The target is a bacterial thioesterase-like protein.

Target sequence: MTPYTAVPLEPHQETALPEWVDYNGHMNVAYYVMVFDHGTDKLLDHIGLGKDYREQTGQTLFVVESHVTYEYEVRAGDGLRVTSLILGHDDKRLHVFHHMLRTENDVLAATNELMFVHVDLAARRSATFPQQAVRRIEALTKAQSALPRPPQAGRAIGLKTKGSVVP

Starting minibinder: SKEMEKKIIELQKEFAKKLVKNSKDLELEVLLVDEDDEFFIITTRITLIDKNGDKVTLYIAAIYDHDEGKDDFLLLYMEREKRKR

Predicted structure:
């Protein structure tokens, strides 16, 4: 056996709690956002911009824009999995796309498209990403380069013409 | 290296089978192999047939950081296509 000891980084998974559902027995929209935020933490740890980074440098990522699509109901006891794609970046901003799946049948429950800005907390202004983080962001972006862009990415809220086929 | 690539591919197959239990007919396509001074990257598309006959597609990446001597193994996306009756 080789000394290669890589262990898969499991995507974020959790179970929807009874406290998260409303009168209809459906998960409240705020908890979808919370579960997505937990998925963001996993991505940030992977690219070196998570909690330890904030503690060591006083710099972190703030969400400045979010767009959520709700594709399928979630009920108490449902297993949820969040996976993450990077749609792009510049010197201060990171564009992320999350999918939330129900683990029992891999049905897409929701998507979340996010824009983050890297900030220096003491200076209270945007700050350029450190080079180490840019390297990891670019590696992950390259790793996903052959995947199709999610059809929900960049979608504007609006009404469709009758008879239109939605992707 | 070719040896490292083969090992990573086998680990990706094992991971996919863990995510889609009781699967069969595993097929794998290498979508990307890339290496420079900083990283060795392999991305694959794996298709499986689950216990219900549904086709499941998974996209898995391995990213090995040469500077840190470690790698990350990520499920990038997955989808399920229901069997036609």
């Amino acid at each position: 056996m080789t000394p290669y000891t890589a262990v898969p980084l499991e995507p974020h998974q959790e179970t929807a709690l009874p406290e998260w559902v409303d009168y209809n027995g459906h998960m409240n929209v705020a908890y979808y956002v919370m579960v997505f935020d937990h998925g963001t933490d996993k991505l940030l740890d992977h690219i070196g911009l998570g909690k330890d980074y904030r503690e060591q440098t006083g710099q972190t990522l703030f969400v400045v824009e979010s767009h959520v699509t709700y594709e399928y109901e979630v009920r108490a006891g449902d297993g949820l999995r969040v996976t993450s794609l990077i749609l792009g970046h510049d010197d201060k901003r990171l564009h992320v796309f999350h999918h939330m799946l129900r683990t029992e049948n891999d049905v897409l429950a929701a998507t979340n498209e996010l824009m983050f800005v890297h900030v220096d907390l003491a200076a209270r202004r945007s700050a350029t990403f450190p080079q180490q983080a840019v390297r990891r962001i670019e590696a992950l972006t390259k790793a996903q380069s052959a995947l199709p862009r999610p059809p929900q990415a960049g979608r504007a809220i609006g009404l469709k013409t009758k008879g239109s086929v939605v992707p | 290296s070719k040896e490292m690539e083969k090992k990573i591919i086998e680990l990706q197959k094992e991971f996919a089978k863990k995510l889609v239990k009781n699967s069969k007919d595993l097929e794998l396509e290498v979508l990307l192999v890339d290496e420079d001074d900083e990283f060795f990257i392999i991305t694959t598309r794996i298709t499986l047939i689950d216990k219900n006959g549904d086709k499941v597609t998974l996209y898995i990446a391995a990213i090995y950081d040469h500077d840190e001597g470690k790698d990350d193994f990520l499920l990038l996306y997955m989808e399920r296509e229901k069997r036609k009756r």

Every structure and binding outcome here comes from computation, and none has been measured.

## Positions 34, 72, 77 and 80

Is a design with D34Q, D72E, Y77G and R80K predicted to bind more tightly than its parent, the starting minibinder? No, about as tightly, so the parent stays.

The binder gives up salt bridges from position 34 to the target's Lys142 and from 80 to its Asp106. Gly77 loses the target's His99, while Glu72 keeps the hydrogen bond to its His46. Small gains elsewhere may compensate, or those bridges may contribute little.

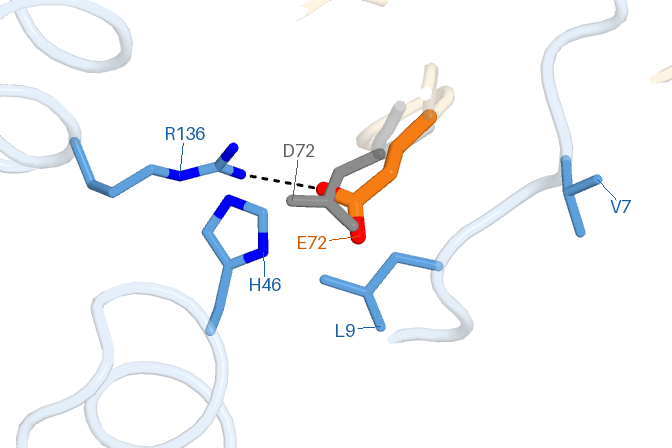
D72E is shown near the target's Val7, Leu9, His46 and Arg136, with the old side chain gray, the new one orange and target residues blue. Here and below, any dashes link polar atoms that lie close in one sampled model; some don't hold up in repeat predictions, and the text doesn't count them.

## Positions 43 and 80

Are T43V and R80K predicted to strengthen or weaken binding? Neither, and they are not kept.

In the binder's second strand, Thr43 hydrogen-bonds to the backbone of the target's Ala143. Valine lacks the hydroxyl but rests against both Ala143 and Ala146, plausibly an even trade. Lys80 again keeps a hydrogen bond to the target's Asn105 backbone while losing the Asp106 bridge.

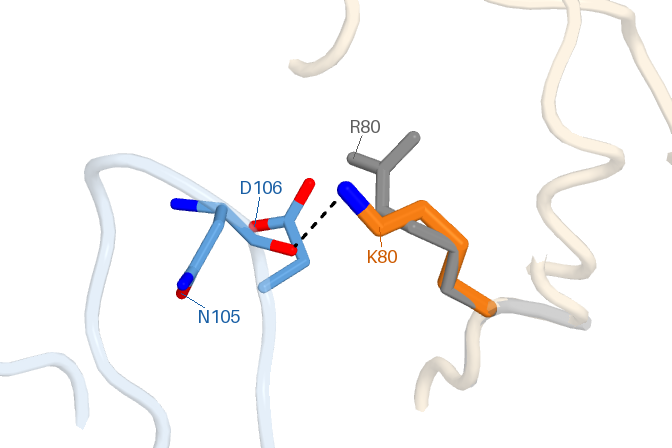
R80K is shown with the target's Asn105 and Asp106.

## Positions 4 and 78

Is the design likely to gain or lose affinity with M4V and M78L? Likely neither, leaving the parent unchanged.

Shortening the binder's helical Met4 removes its contact with the target's Tyr4, which the binder's Phe73 now touches. Leu78 retains the target's Leu101 and Asp106 but misses Arg81. Neither methionine seems essential.

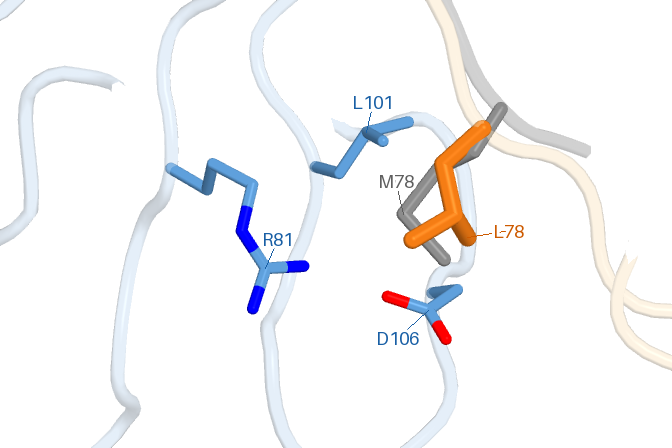
M78L is shown with the target's Arg81, Leu101 and Asp106.

## Positions 67 and 71

Are D67E and D71A bad news for binding? No, predicted binding rises, and this design becomes the parent.

Asp71, in the binder's fourth strand, lay against the target's Tyr4 and Ala6. Ala71 keeps Tyr4 and forms backbone hydrogen bonds with the target's Thr5 and Val7, joined by the binder's Gly69 and Phe73. A small, uncharged side chain may let the backbones pair like neighboring strands. Glu67, meanwhile, loses a salt bridge to the target's Arg135; the two mutations' effects cannot be separated.

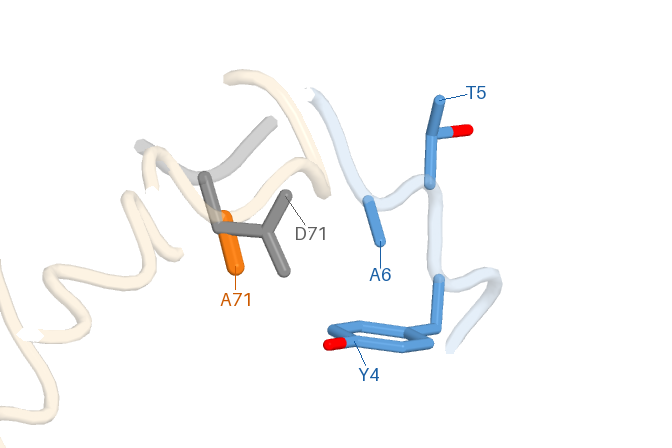
D71A is shown with the target's Tyr4, Thr5 and Ala6.

## Positions 31, 56, 71 and 74

Do L31F, V56I, A71G and L74M give a tighter predicted complex? No, a looser one, and they are dropped.

Gly71 loses Tyr4 and its backbone bonds to the target, and the binder's Gly69 bond goes too. Glycine's flexibility may undermine the pairing. Met74 also trades the target's Leu9 for Leu140, while positions 31 and 56 keep similar contacts.

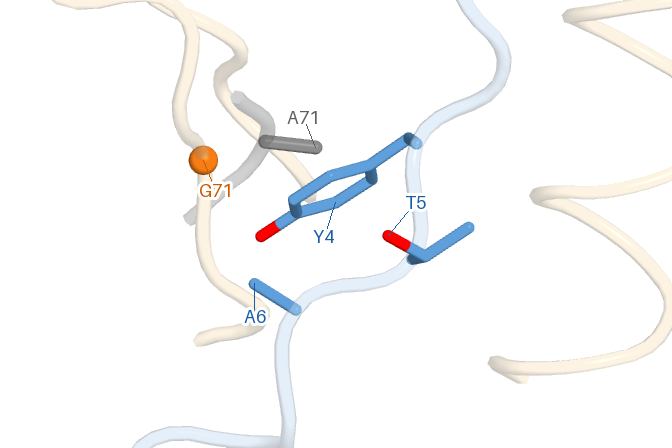
A71G is shown with the target's Tyr4, Thr5 and Ala6.

## Positions 4, 74, 78 and 80

Should M4R, L74E, M78P and R80P strengthen or weaken the modelled interaction? They weaken it sharply, so the parent stands.

The binder shifts, and both prolines lose their predecessors' contacts around the target's Asp106. Proline lacks a backbone NH and probably distorts this strand. Glu74 hydrogen-bonds to the target's Gln144 but loses Leu9 and puts a charge beside its greasy Leu140. Arg4 finds no lasting partner.

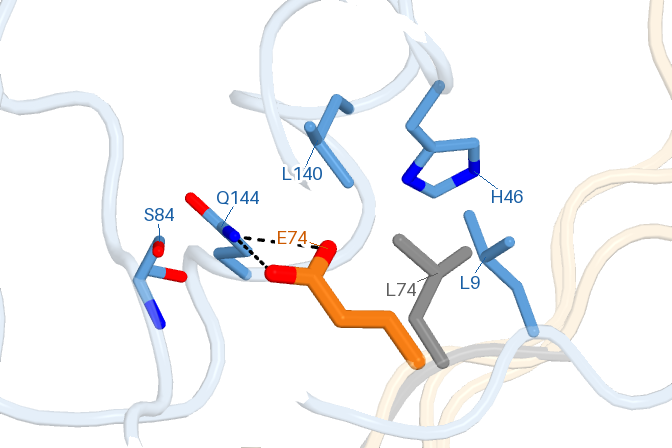
L74E is shown with the target's Leu9, His46, Ser84, Leu140 and Gln144.

## Positions 39 and 75

Would F39Y and L75F be expected to gain or lose affinity? They are expected to lose a great deal, and are discarded.

The binder's Tyr39 meets the target's Arg135, Arg136 and Ala139 just as phenylalanine did. Phe75 keeps the target's Thr83 and adds Pro11 and Arg81. Hydrogen bonds to the target's His46 and Val7 disappear elsewhere, perhaps through crowding, but the contacts do not readily explain so large a drop.

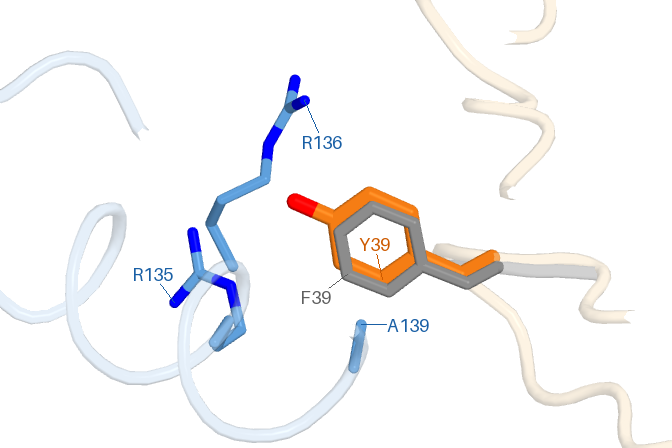
F39Y is shown with the target's Arg135, Arg136 and Ala139.

## Positions 15, 39, 43 and 80

Do F15K, F39D, T43F and R80Q spell trouble? Yes, predicted binding suffers badly, and none is carried forward.

No reliable bound arrangement emerges, so the new contacts are unknown. In the parent, the binder's Phe15 covers the target's Pro8, and Phe39 lies along its helix. Replacing both rings with charges, while adding bulk at 43, plausibly spoils the fit.

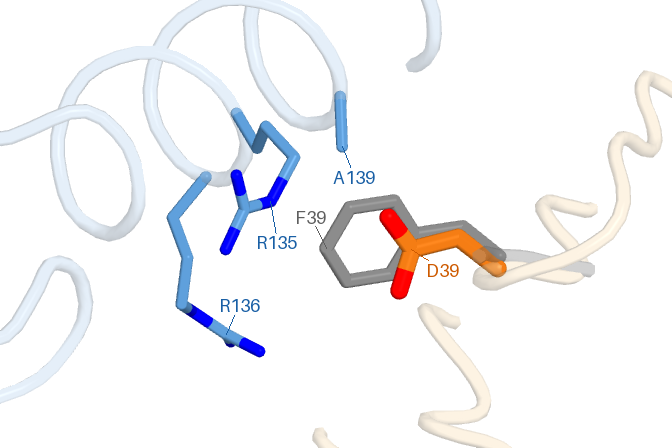
F39D is shown with the target's Arg135, Arg136 and Ala139, the variant laid onto the parent's pose.

## Positions 38 and 59

With E38R and Y59Q, is the binder predicted to hold on more tightly? No, less tightly, so the parent remains.

The binder's loop residue Glu38 formed a salt bridge with the target's Arg135. Arg38 instead sits near its Arg136, and repulsion is a likely cost, although the binder's Asp36 and Asp37 take over Arg135. Gln59 still touches the target's Leu147, but offers it a more polar surface.

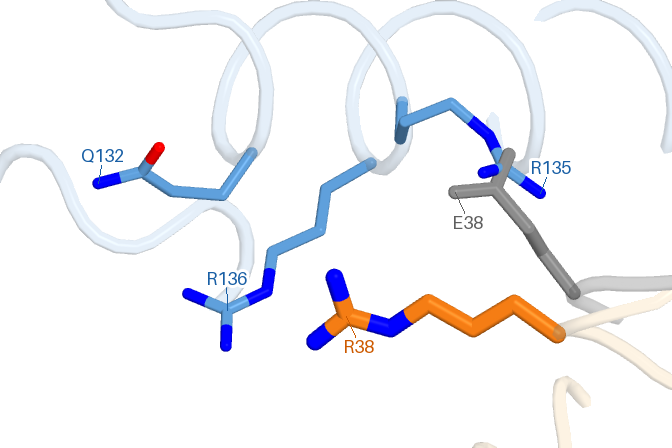
E38R is shown with the target's Gln132, Arg135 and Arg136.

## Positions 39 and 71

Are F39D and A71Q predicted to strengthen or weaken binding? They are predicted to weaken it, and are set aside.

The binder's Asp39 only grazes the target's Ala139 and forms no salt bridge with the neighboring arginines, suggesting that the ring's broad surface matters more than opposite charge. Gln71 gains a hydrogen bond to the target's Tyr4, but the backbone bonds from binder positions 69 and 71 vanish.

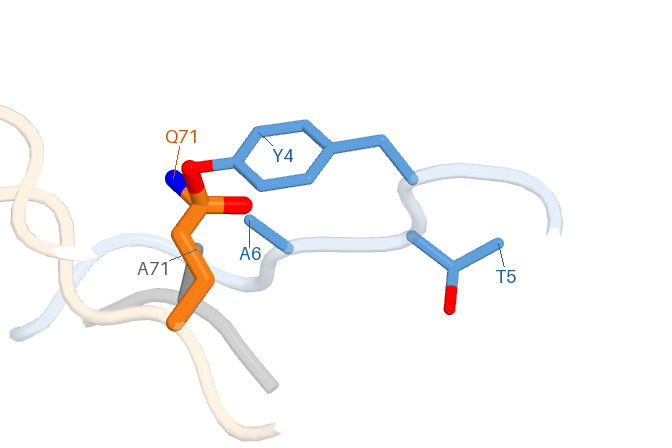
A71Q is shown with the target's Tyr4, Thr5 and Ala6.

## Positions 31, 32, 70 and 80

Are L31N, L32R, K70A and R80Q likely to raise or lower affinity? They are predicted to lower it steeply, and the parent is retained.

Asn31 loses leucine's contact with the target's Ala146, and Ala70 hardly reaches its Thr5. Arg32 hydrogen-bonds to the target's Ser145, while Gln80 swaps the Asp106 salt bridge for a backbone hydrogen bond. Lys80 lost that bridge harmlessly, so lost packing and the broken bond from the binder's Gly69 to Thr5 may matter more.

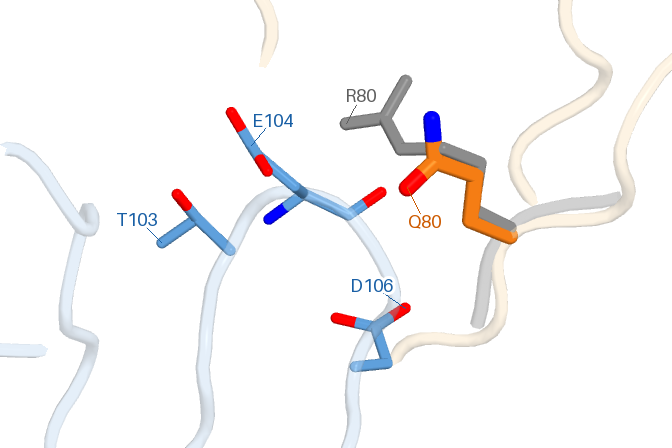
R80Q is shown with the target's Thr103, Glu104 and Asp106, the parent laid onto the new pose.

## Positions 8, 32, 63 and 65

Is the combination of I8F, L32F, I63E and D65I bad news? Yes, computed binding falls, so it goes no further.

In the binder's third strand, Ile63 covered the target's Ala139, Leu140 and Ala143. Glu63 hydrogen-bonds to the target's His46 and Leu140 backbone but leaves both alanines, probably a poor exchange on a nonpolar patch. Ile65 forfeits a salt bridge to the target's Arg136. The new phenylalanines at 8 and 32 touch its Tyr4 and Lys142.

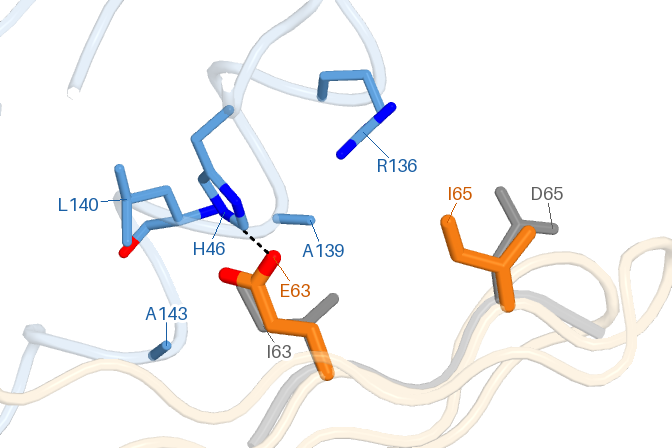
I63E and D65I are shown with the target's His46, Arg136, Ala139, Leu140 and Ala143.

## Positions 7 and 64

Do K7E and Y64V tighten predicted binding? Yes, and this design is the new parent.

The binder's helical Lys7 had no steady partner, whereas Glu7 hydrogen-bonds to the target's Tyr4, whose hydroxyl suits a carboxylate. Val64 gives up tyrosine's contact with that same ring. The new bond may outweigh the lost packing, though neither mutation is tested alone.

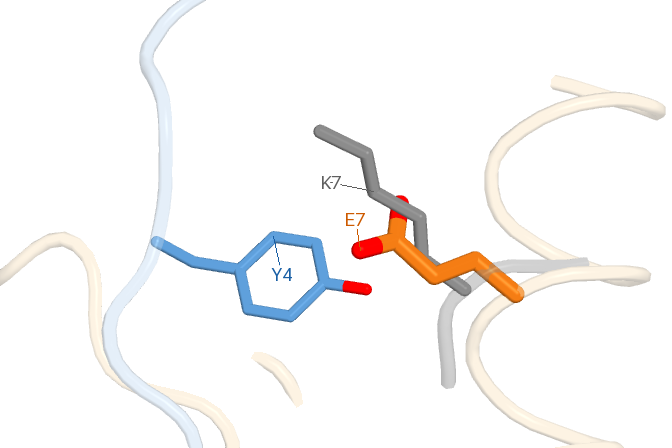
K7E is shown with the target's Tyr4.

## Positions 32 and 72

Will L32Y and D72N strengthen or weaken predicted binding? Neither, so the parent keeps its place.

The binder's Tyr32 leans on the target's Lys142 as leucine did. Asn72 keeps the target's Leu9 and adds contact with His46. Together with the earlier Glu72 design, this suggests that position 72 accepts several polar side chains.

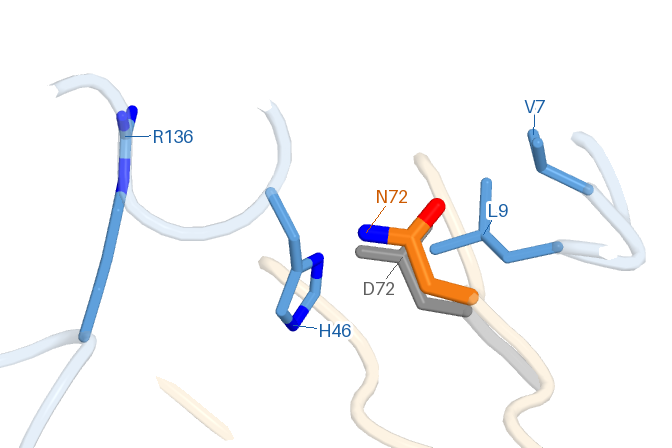
D72N is shown with the target's Val7, Leu9, His46 and Arg136.

## Positions 15, 59, 70 and 78

Is the binder likely to gain or lose affinity with F15Y, Y59I, K70I and M78R? Likely to gain, and all four are kept.

Arg78 preserves methionine's contacts and adds a salt bridge to the target's Asp106, which may offset the like charge of its nearby Arg81. Tyr15 extends from the target's Pro8 to Leu9, Ile59 stays on its Leu147, and Ile70 only brushes its N-terminal segment. The credit cannot go to any single mutation.

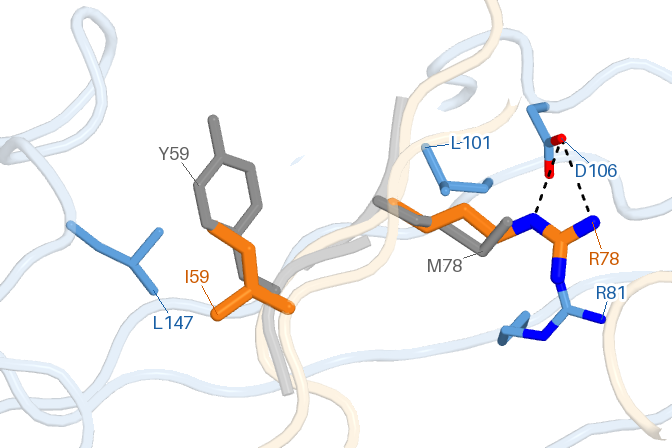
M78R and Y59I are shown with the target's Arg81, Leu101, Asp106 and Leu147.

## What the target wants

That last design is the best overall, predicted to bind far better than the start through a confidently modelled interface. It carries K7E, F15Y, Y59I, Y64V, D67E, K70I, D71A and M78R.

Final sequence: SKEMEKEIIELQKEYAKKLVKNSKDLELEVLLVDEDDEFFIITTRITLIDKNGDKVTLIIAAIVDHEEGIADFLLLYREREKRKR

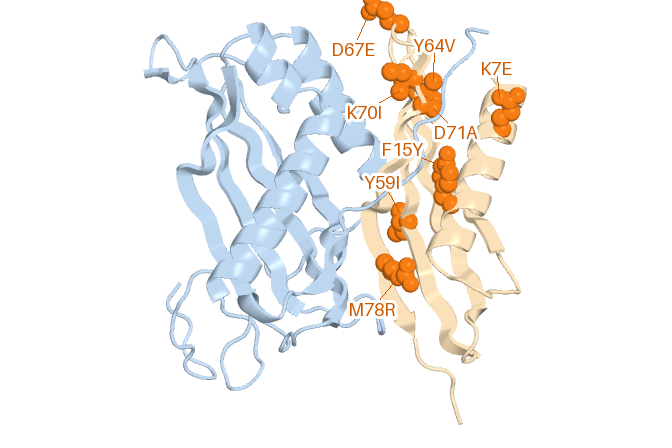
The final complex is shown with the target pale blue, the binder pale orange and side chains that differ from the start as orange spheres.

Most evidence comes from grouped mutations, so these preferences are inferences. Along the target's N-terminal segment, the predictions favor backbone pairing through the binder's Gly69 and Ala71, glutamate at 7 for the target's Tyr4, and an aromatic ring at 15 over its Pro8.

Against the target's helix from Arg135 to Gln144 and the loop beyond, they favor nonpolar binder residues: Leu31, Phe39, Ile41, Ile59, Ile63 and Leu74, with acidic Glu38 facing the target's Arg135. Near the target's Asp106, they favor arginine at binder position 78 and arginine or lysine at 80. Positions 32 and 72 allow some variety.

The predictions argue against charges at 39, 63 or 74, arginine at 38, glycine or glutamine at 71, prolines in the fourth strand, and the pairing of Tyr39 with Phe75.